# Nanobody mutations at a helix-and-loop site on a Lentimonas protein

Target, an unannotated protein from unclassified Lentimonas, possibly a single domain: MSSASTYKTTTAPHRRSTPKPKEFTPTAANIQALREALSLSKAAFAREVGVSPASINNWEKKTGTLNIHPDSLKKLKRLYESKEQ

Starting nanobody (VHH): QVQLVESGGGSVQAGGSLRLSCAASGRTDSIRFMAWFRQAPGKERENVAVIIRRTGRTYYAESVKGRFTISRDNAKNTVYLQMNSLKPEDTAVYYCAAVNRLPGDLFAAEGYDYWGQGTQVTVSS

This is the structural model for those sequences.
């Protein structure tokens, strides 16, 4: 009678009806959108990413794909994943 | 559930202008990003413009910068694409798209969950 509730609580969530989040692509627009979604200034965002505020300004103004140090890219991706929560 | 309906497509001579509309209905308060995409025959669907619902910030594909303007009317839950200085290369089916979360790539079609049926734009030389 109430086994549907028990079944729900004893199994891992399998309801993945929404598309999975896409991997973060480090372009100027995507970085700006991430920073604004986090409600961070360029200076605060720079501290989270481990770069100077000038780097953030330059990234957000550049066209095309950015060359970002792997350590900074990892932090950007982690910030993106945390915002999805 | 969000429903998107495009309108305003048609035929125009090169150099002309058209204004597309995308009316959103349903749970529109949850929409965070809206965009226009286009698909020419035999080509991949490509981004044209993006607007952030909360801030109004816009982004454009390089091929349309200075000619196209995306805008919104919050009261009507409608997004517009003003297309000026049209070229034959702009001929395509134009699609409105929306999503309730931050995409990993604002310019990728895969980042958008809701789509209209499209409106044809034809630019003749």

The site combines a target loop (K22 to T25), a helical stretch (A29 to E36), and helical Y80 and K83. Binder CDR2 meets target A29, Q32 and E36, while CDR3 runs from the loop across A29, N30, A33 and L34 to Y80. Numbering is sequential along each chain, with no antibody scheme applied. All structures and binding effects here are computed predictions, not laboratory measurements.

## CDR2 and CDR3 along the helix and loop

Applied together, R57H, G104Q, A108W and E110Y yield a much looser predicted binder. In CDR2, H57 replaces a salt bridge to target E36 with hydrogen bonds to Q32 and E36. In CDR3, Q104 adds packing on target E23, F24 and Y80 but loses a backbone hydrogen bond to N30. W108 grazes target P19 to P21, and Y110 leaves K22 for P13 and R15 as the pose shifts. No single mutation can be blamed.

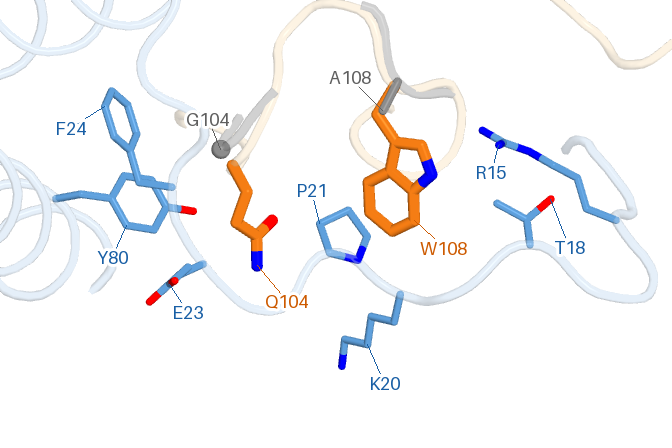
G104Q and A108W near target E23, F24 and Y80, with the old binder overlaid on the new pose (old side chains gray, new orange, target residues blue). The close-ups each come from a single predicted structure, whose polar contacts are dashed; a bond that most other predictions lack is treated as absent in the text.

Relative to the starting design, R32Q, R57D, G104Y and G111Y seem to strongly disfavor predicted complex formation. No reliable pose emerges, so explanations are tentative. D57 would put an acid near the acidic target E36, and Y104 adds a ring where the binder backbone approaches T25. Any benefit of removing the CDR1 charge beside target K83 is hidden.

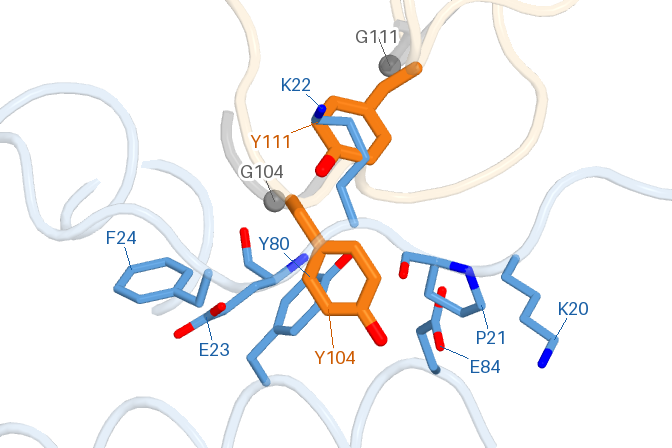
G104Y and G111Y, overlaid on the earlier pose, near target K22, F24 and Y80.

Following F107L, predicted binding is greatly reduced, and the complex cannot be placed with confidence. The CDR3 phenylalanine rests on target A29. Leucine is also hydrophobic, so the ring's size or flat shape probably matters, either for covering the small alanine or for supporting CDR3.

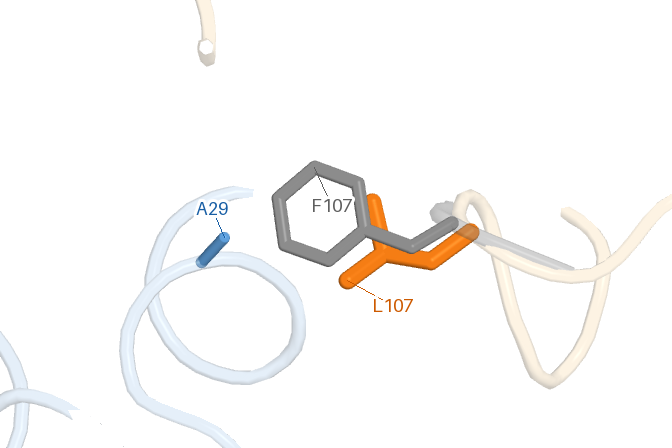
F107L, overlaid on the earlier pose, beside target A29.

A108R probably impairs binding, according to the prediction. The pose shifts, but neither side chain at this CDR3 position touches the target consistently, so the contacts do not explain the loss.

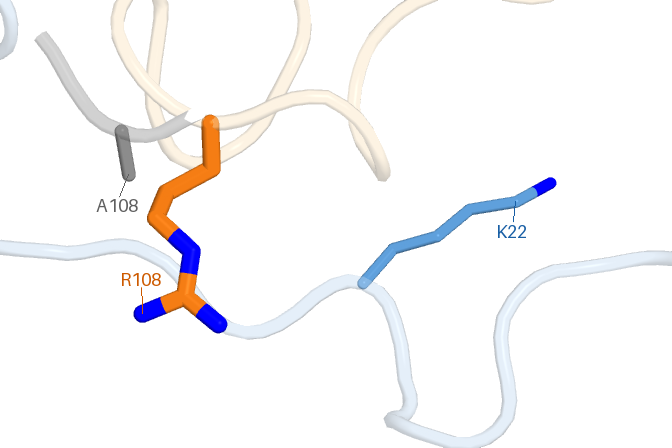
A108R with target K22.

The combination of R54D, L102F, G104A and D105L yields a far looser predicted binder, with no dependable pose. L105 cannot make the aspartate's side-chain hydrogen bond to target N30, and D54 brings a negative charge toward E36. The other mutations enlarge residues lying against target Y80. Their contributions cannot be separated.

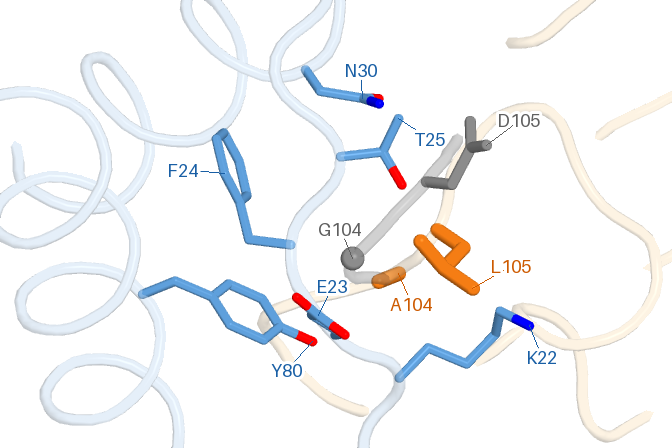
G104A and D105L, overlaid on the earlier pose, near target T25, N30 and Y80.

On its own, R57H seems to disfavor the modelled complex. Histidine still packs on target Q32 but gives up the salt bridge to E36. Binder R54 and T55 form new hydrogen bonds to E36 in the shifted pose, apparently without compensating. This acidic spot likely suits a long, positive side chain better than a shorter, mostly neutral one.

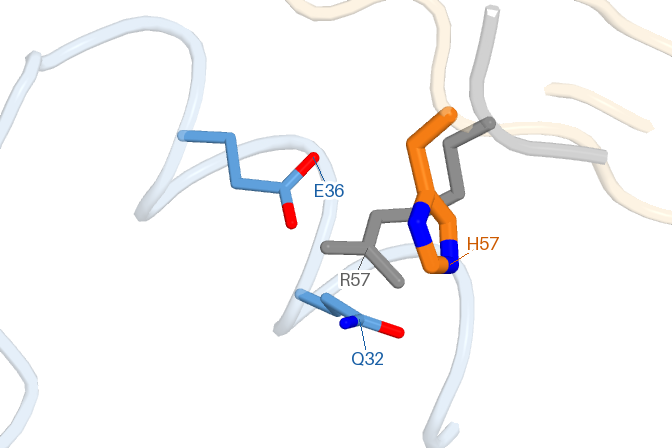
R57H with target Q32 and E36.

Following I52V and L106I, predicted binding is enhanced, and this mutant becomes the best design so far. In CDR2, V52 loses a marginal contact with target E36. In CDR3, I106 keeps its packing on A29 and its backbone hydrogen bond to N30 but releases A33. Binder F33 now packs on target A33, and binder R54 bonds to the E36 backbone. The reshaped side chains may let the nanobody seat better on the helix, though neither is tested alone.

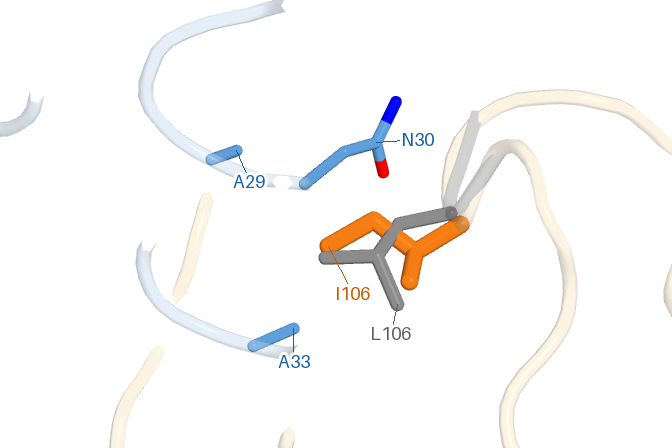
L106I near target A29, N30 and A33, with the old binder overlaid on the new pose.

Together, R54T, R57N, Y59L and L102M probably impair binding severely in the model. T54 loses the bond to the target E36 backbone, and N57 offers E36 a hydrogen bond in place of a salt bridge. L59 only brushes A29, and neither it nor N57 retains a bond to Q32. M102 still packs on target A33, L34 and Y80 but loses its backbone bond to Y80. The depleted polar network of CDR2 is a plausible cause.

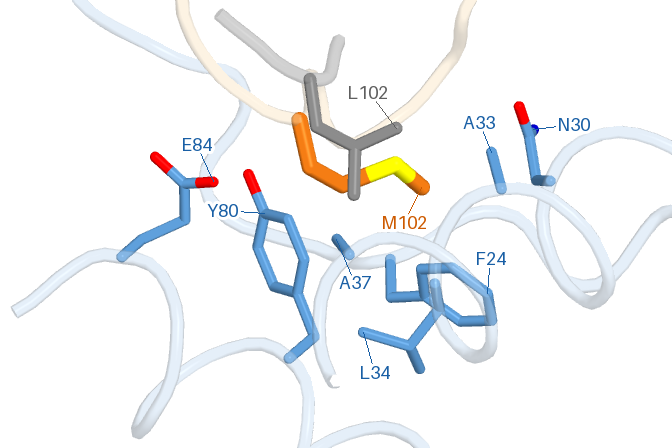
L102M among target F24, A33, L34 and Y80.

## CDR3 beside target K22, F24 and Y80

G104L yields a looser predicted binder than the best design so far. Leucine adds packing along target P21 to F24 and on Y80, and keeps the backbone pairing with T25. However, the pose shifts, and the hydrogen bonds from this backbone to Y80 and from binder R54 to E36 disappear. Glycine may permit a close fit that extra packing cannot replace.

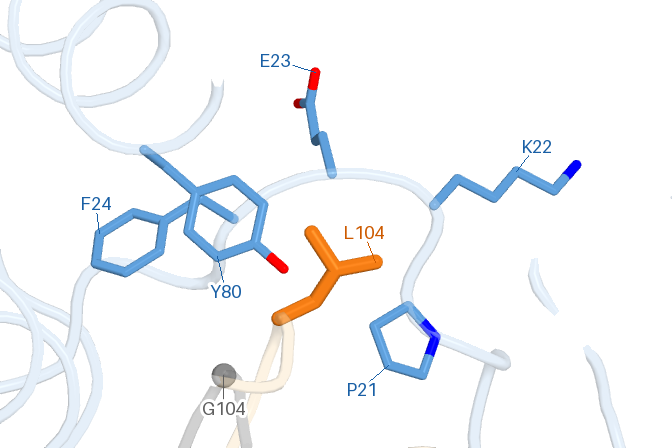
G104L with target P21 to F24 and Y80.

G111D seems to leave predicted complex formation essentially unaffected, and it is not kept. The aspartate forms a salt bridge with target K22, where glycine has no lasting contact. Binder L102 also reaches target A37, while R57 loses its bond to Q32. These changes may cancel, or a charge pair on a loop may be worth little against competing water.

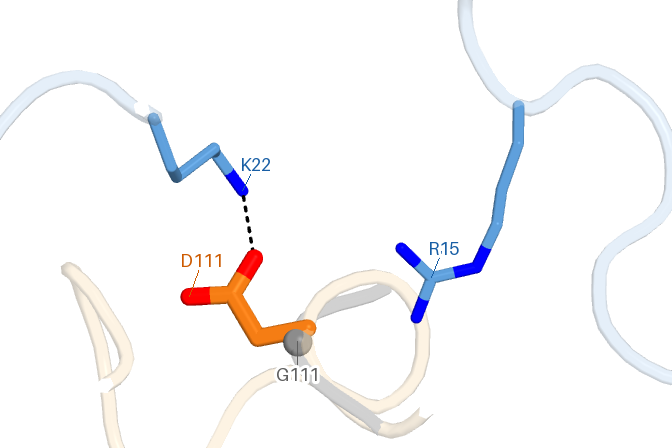
G111D with target R15 and K22, with the old binder overlaid on the new pose.

Following R32L, T58A, N100S and P103R, predicted binding is sharply reduced and no trustworthy pose remains. Binder T58 and N100 have no consistent target contacts, P103 only grazes Y80, and R32 sits near the like-charged K83. The contacts do not account for the loss, although altered loop shapes could.

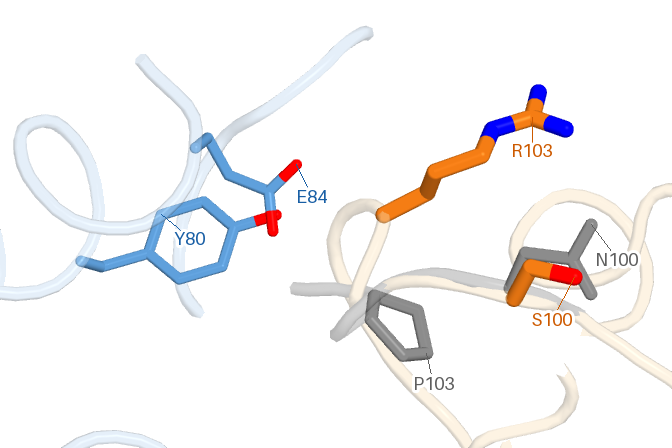
P103R and N100S, overlaid on the earlier pose, near target Y80 and E84.

R32L, R54K, V99A and L102F probably improve binding in the model, and all are carried forward. F102 extends the leucine's packing on target A33, L34 and Y80 to F24 and N30, as suits a larger ring in a mostly nonpolar patch. L32 removes the likely repulsion from target K83, K54 gives up the bond to the E36 backbone, and A99 makes no steady contact. In the shifted pose, binder F33 reaches A37 and binder V52 and T55 engage E36, while the backbone bonds from positions 102 and 104 to Y80 are lost. Credit belongs to the set, especially as R32L and L102F each also occur in a much poorer mutant.

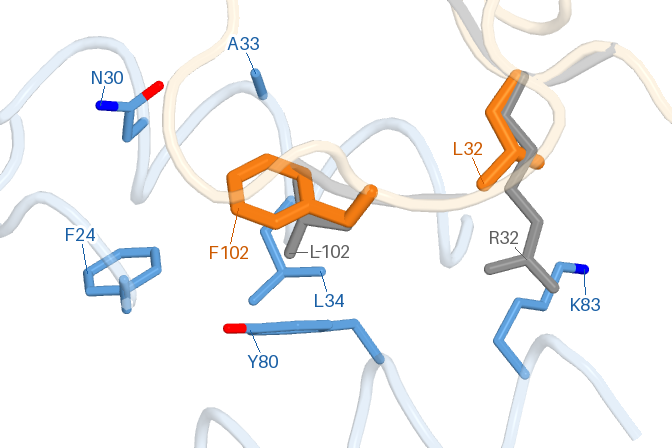
L102F and R32L with target F24, L34, Y80 and K83, with the old binder overlaid on the new pose.

## Binder position 59 and the 102–103 segment

Y59N with F102Y yields a looser predicted binder than the best design so far. Binder Y59 covers target A29 and A33 and hydrogen-bonds to Q32 and the A33 backbone, whereas the short asparagine only skims A29. Y102 keeps most of the phenylalanine's packing and bonds to the target N30 backbone. Losing Y59 looks the likelier cause, though a hydroxyl in the nonpolar patch could also be costly.

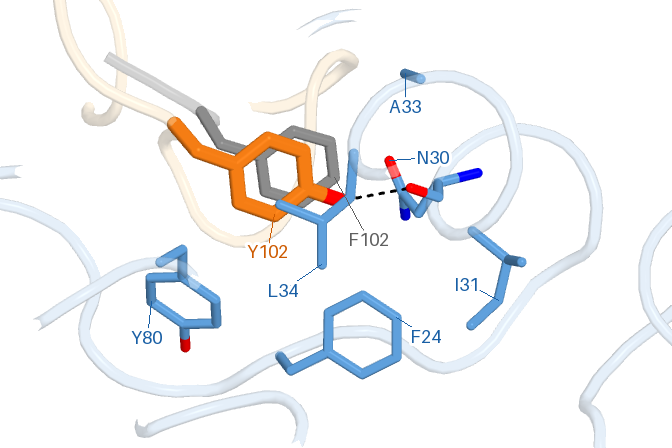
F102Y among target F24, N30, A33, L34 and Y80.

P103Y seems to favor the modelled complex and is carried forward. Proline brushes target K22, and tyrosine makes only glancing contact with P21 to E23 and Y80. As the pose shifts, binder D105 gains a hydrogen bond to target T25 and F102 slips off A33. With so little direct contact, the gain may come from freeing the backbone of proline's constraint.

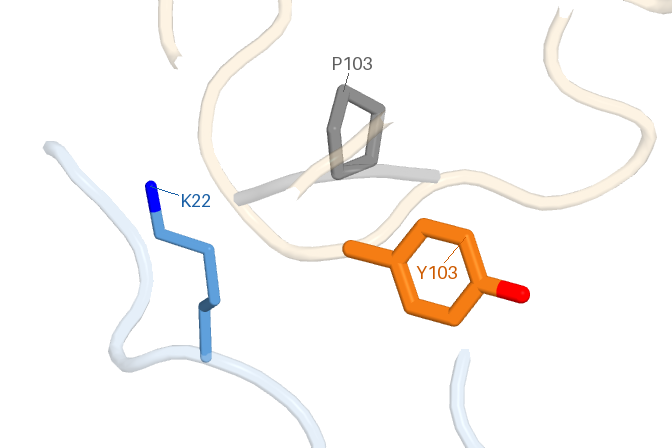
P103Y beside target K22.

Following Y103H, predicted binding is essentially unaltered, and tyrosine stays. Histidine only grazes target K22, suggesting that the tyrosine's wider reach contributes little.

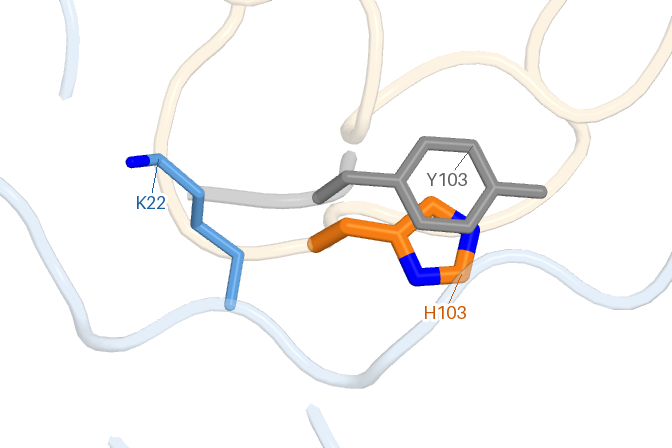
Y103H beside target K22.

Y103G probably makes little difference to predicted binding, and it is not adopted. Glycine just reaches target P21, and binder D105 loses its bond to T25 without evident cost. The similar results for tyrosine, histidine and glycine suggest that removing proline matters more than adding a ring.

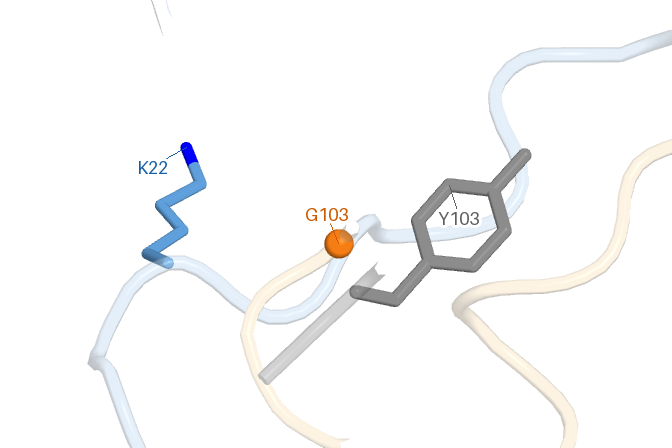
Y103G with target K22.

## The overall interface

The best design overall carries R32L, I52V, R54K, V99A, L102F, P103Y and L106I. It is predicted to bind far better than the starting nanobody, with a confidently modelled interface.

Final sequence: QVQLVESGGGSVQAGGSLRLSCAASGRTDSILFMAWFRQAPGKERENVAVIVRKTGRTYYAESVKGRFTISRDNAKNTVYLQMNSLKPEDTAVYYCAAANRFYGDIFAAEGYDYWGQGTQVTVSS

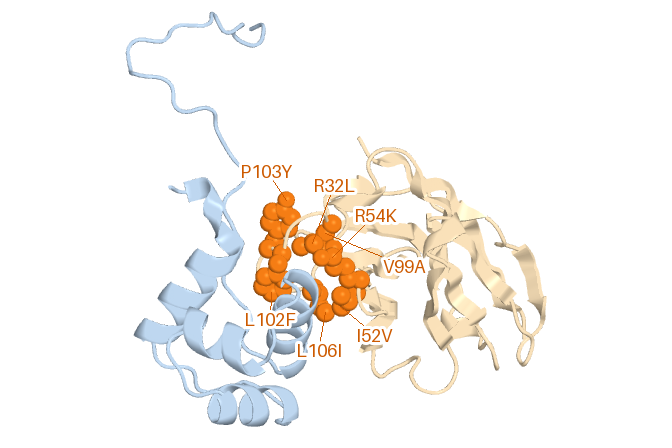
The final complex, with the target pale blue, the binder pale orange and side chains that differ from the start as orange spheres.

The predictions favor hydrophobic cover for the target's helical alanines: binder F107 and Y59 on A29, I106 and V52 on A33, and F33 and L32 toward A37. Binder F102 occupies the patch formed by target F24, L34 and Y80. Of these, only the aromatic ring at 107 is supported by a single mutation.

For polar contacts, the predictions favor a long, positive R57 against target E36, with binder T55 bonding to E36 and Y59 to Q32. In CDR3, G104 pairs with the target T25 backbone, while D105 and the I106 backbone bond to N30.

They argue against bulk at binder position 104, arginine at 108, and shortening 57, 107 or probably 59. Position 103 does better with tyrosine, histidine or glycine than with proline, and an added salt bridge to target K22 brings no clear predicted gain.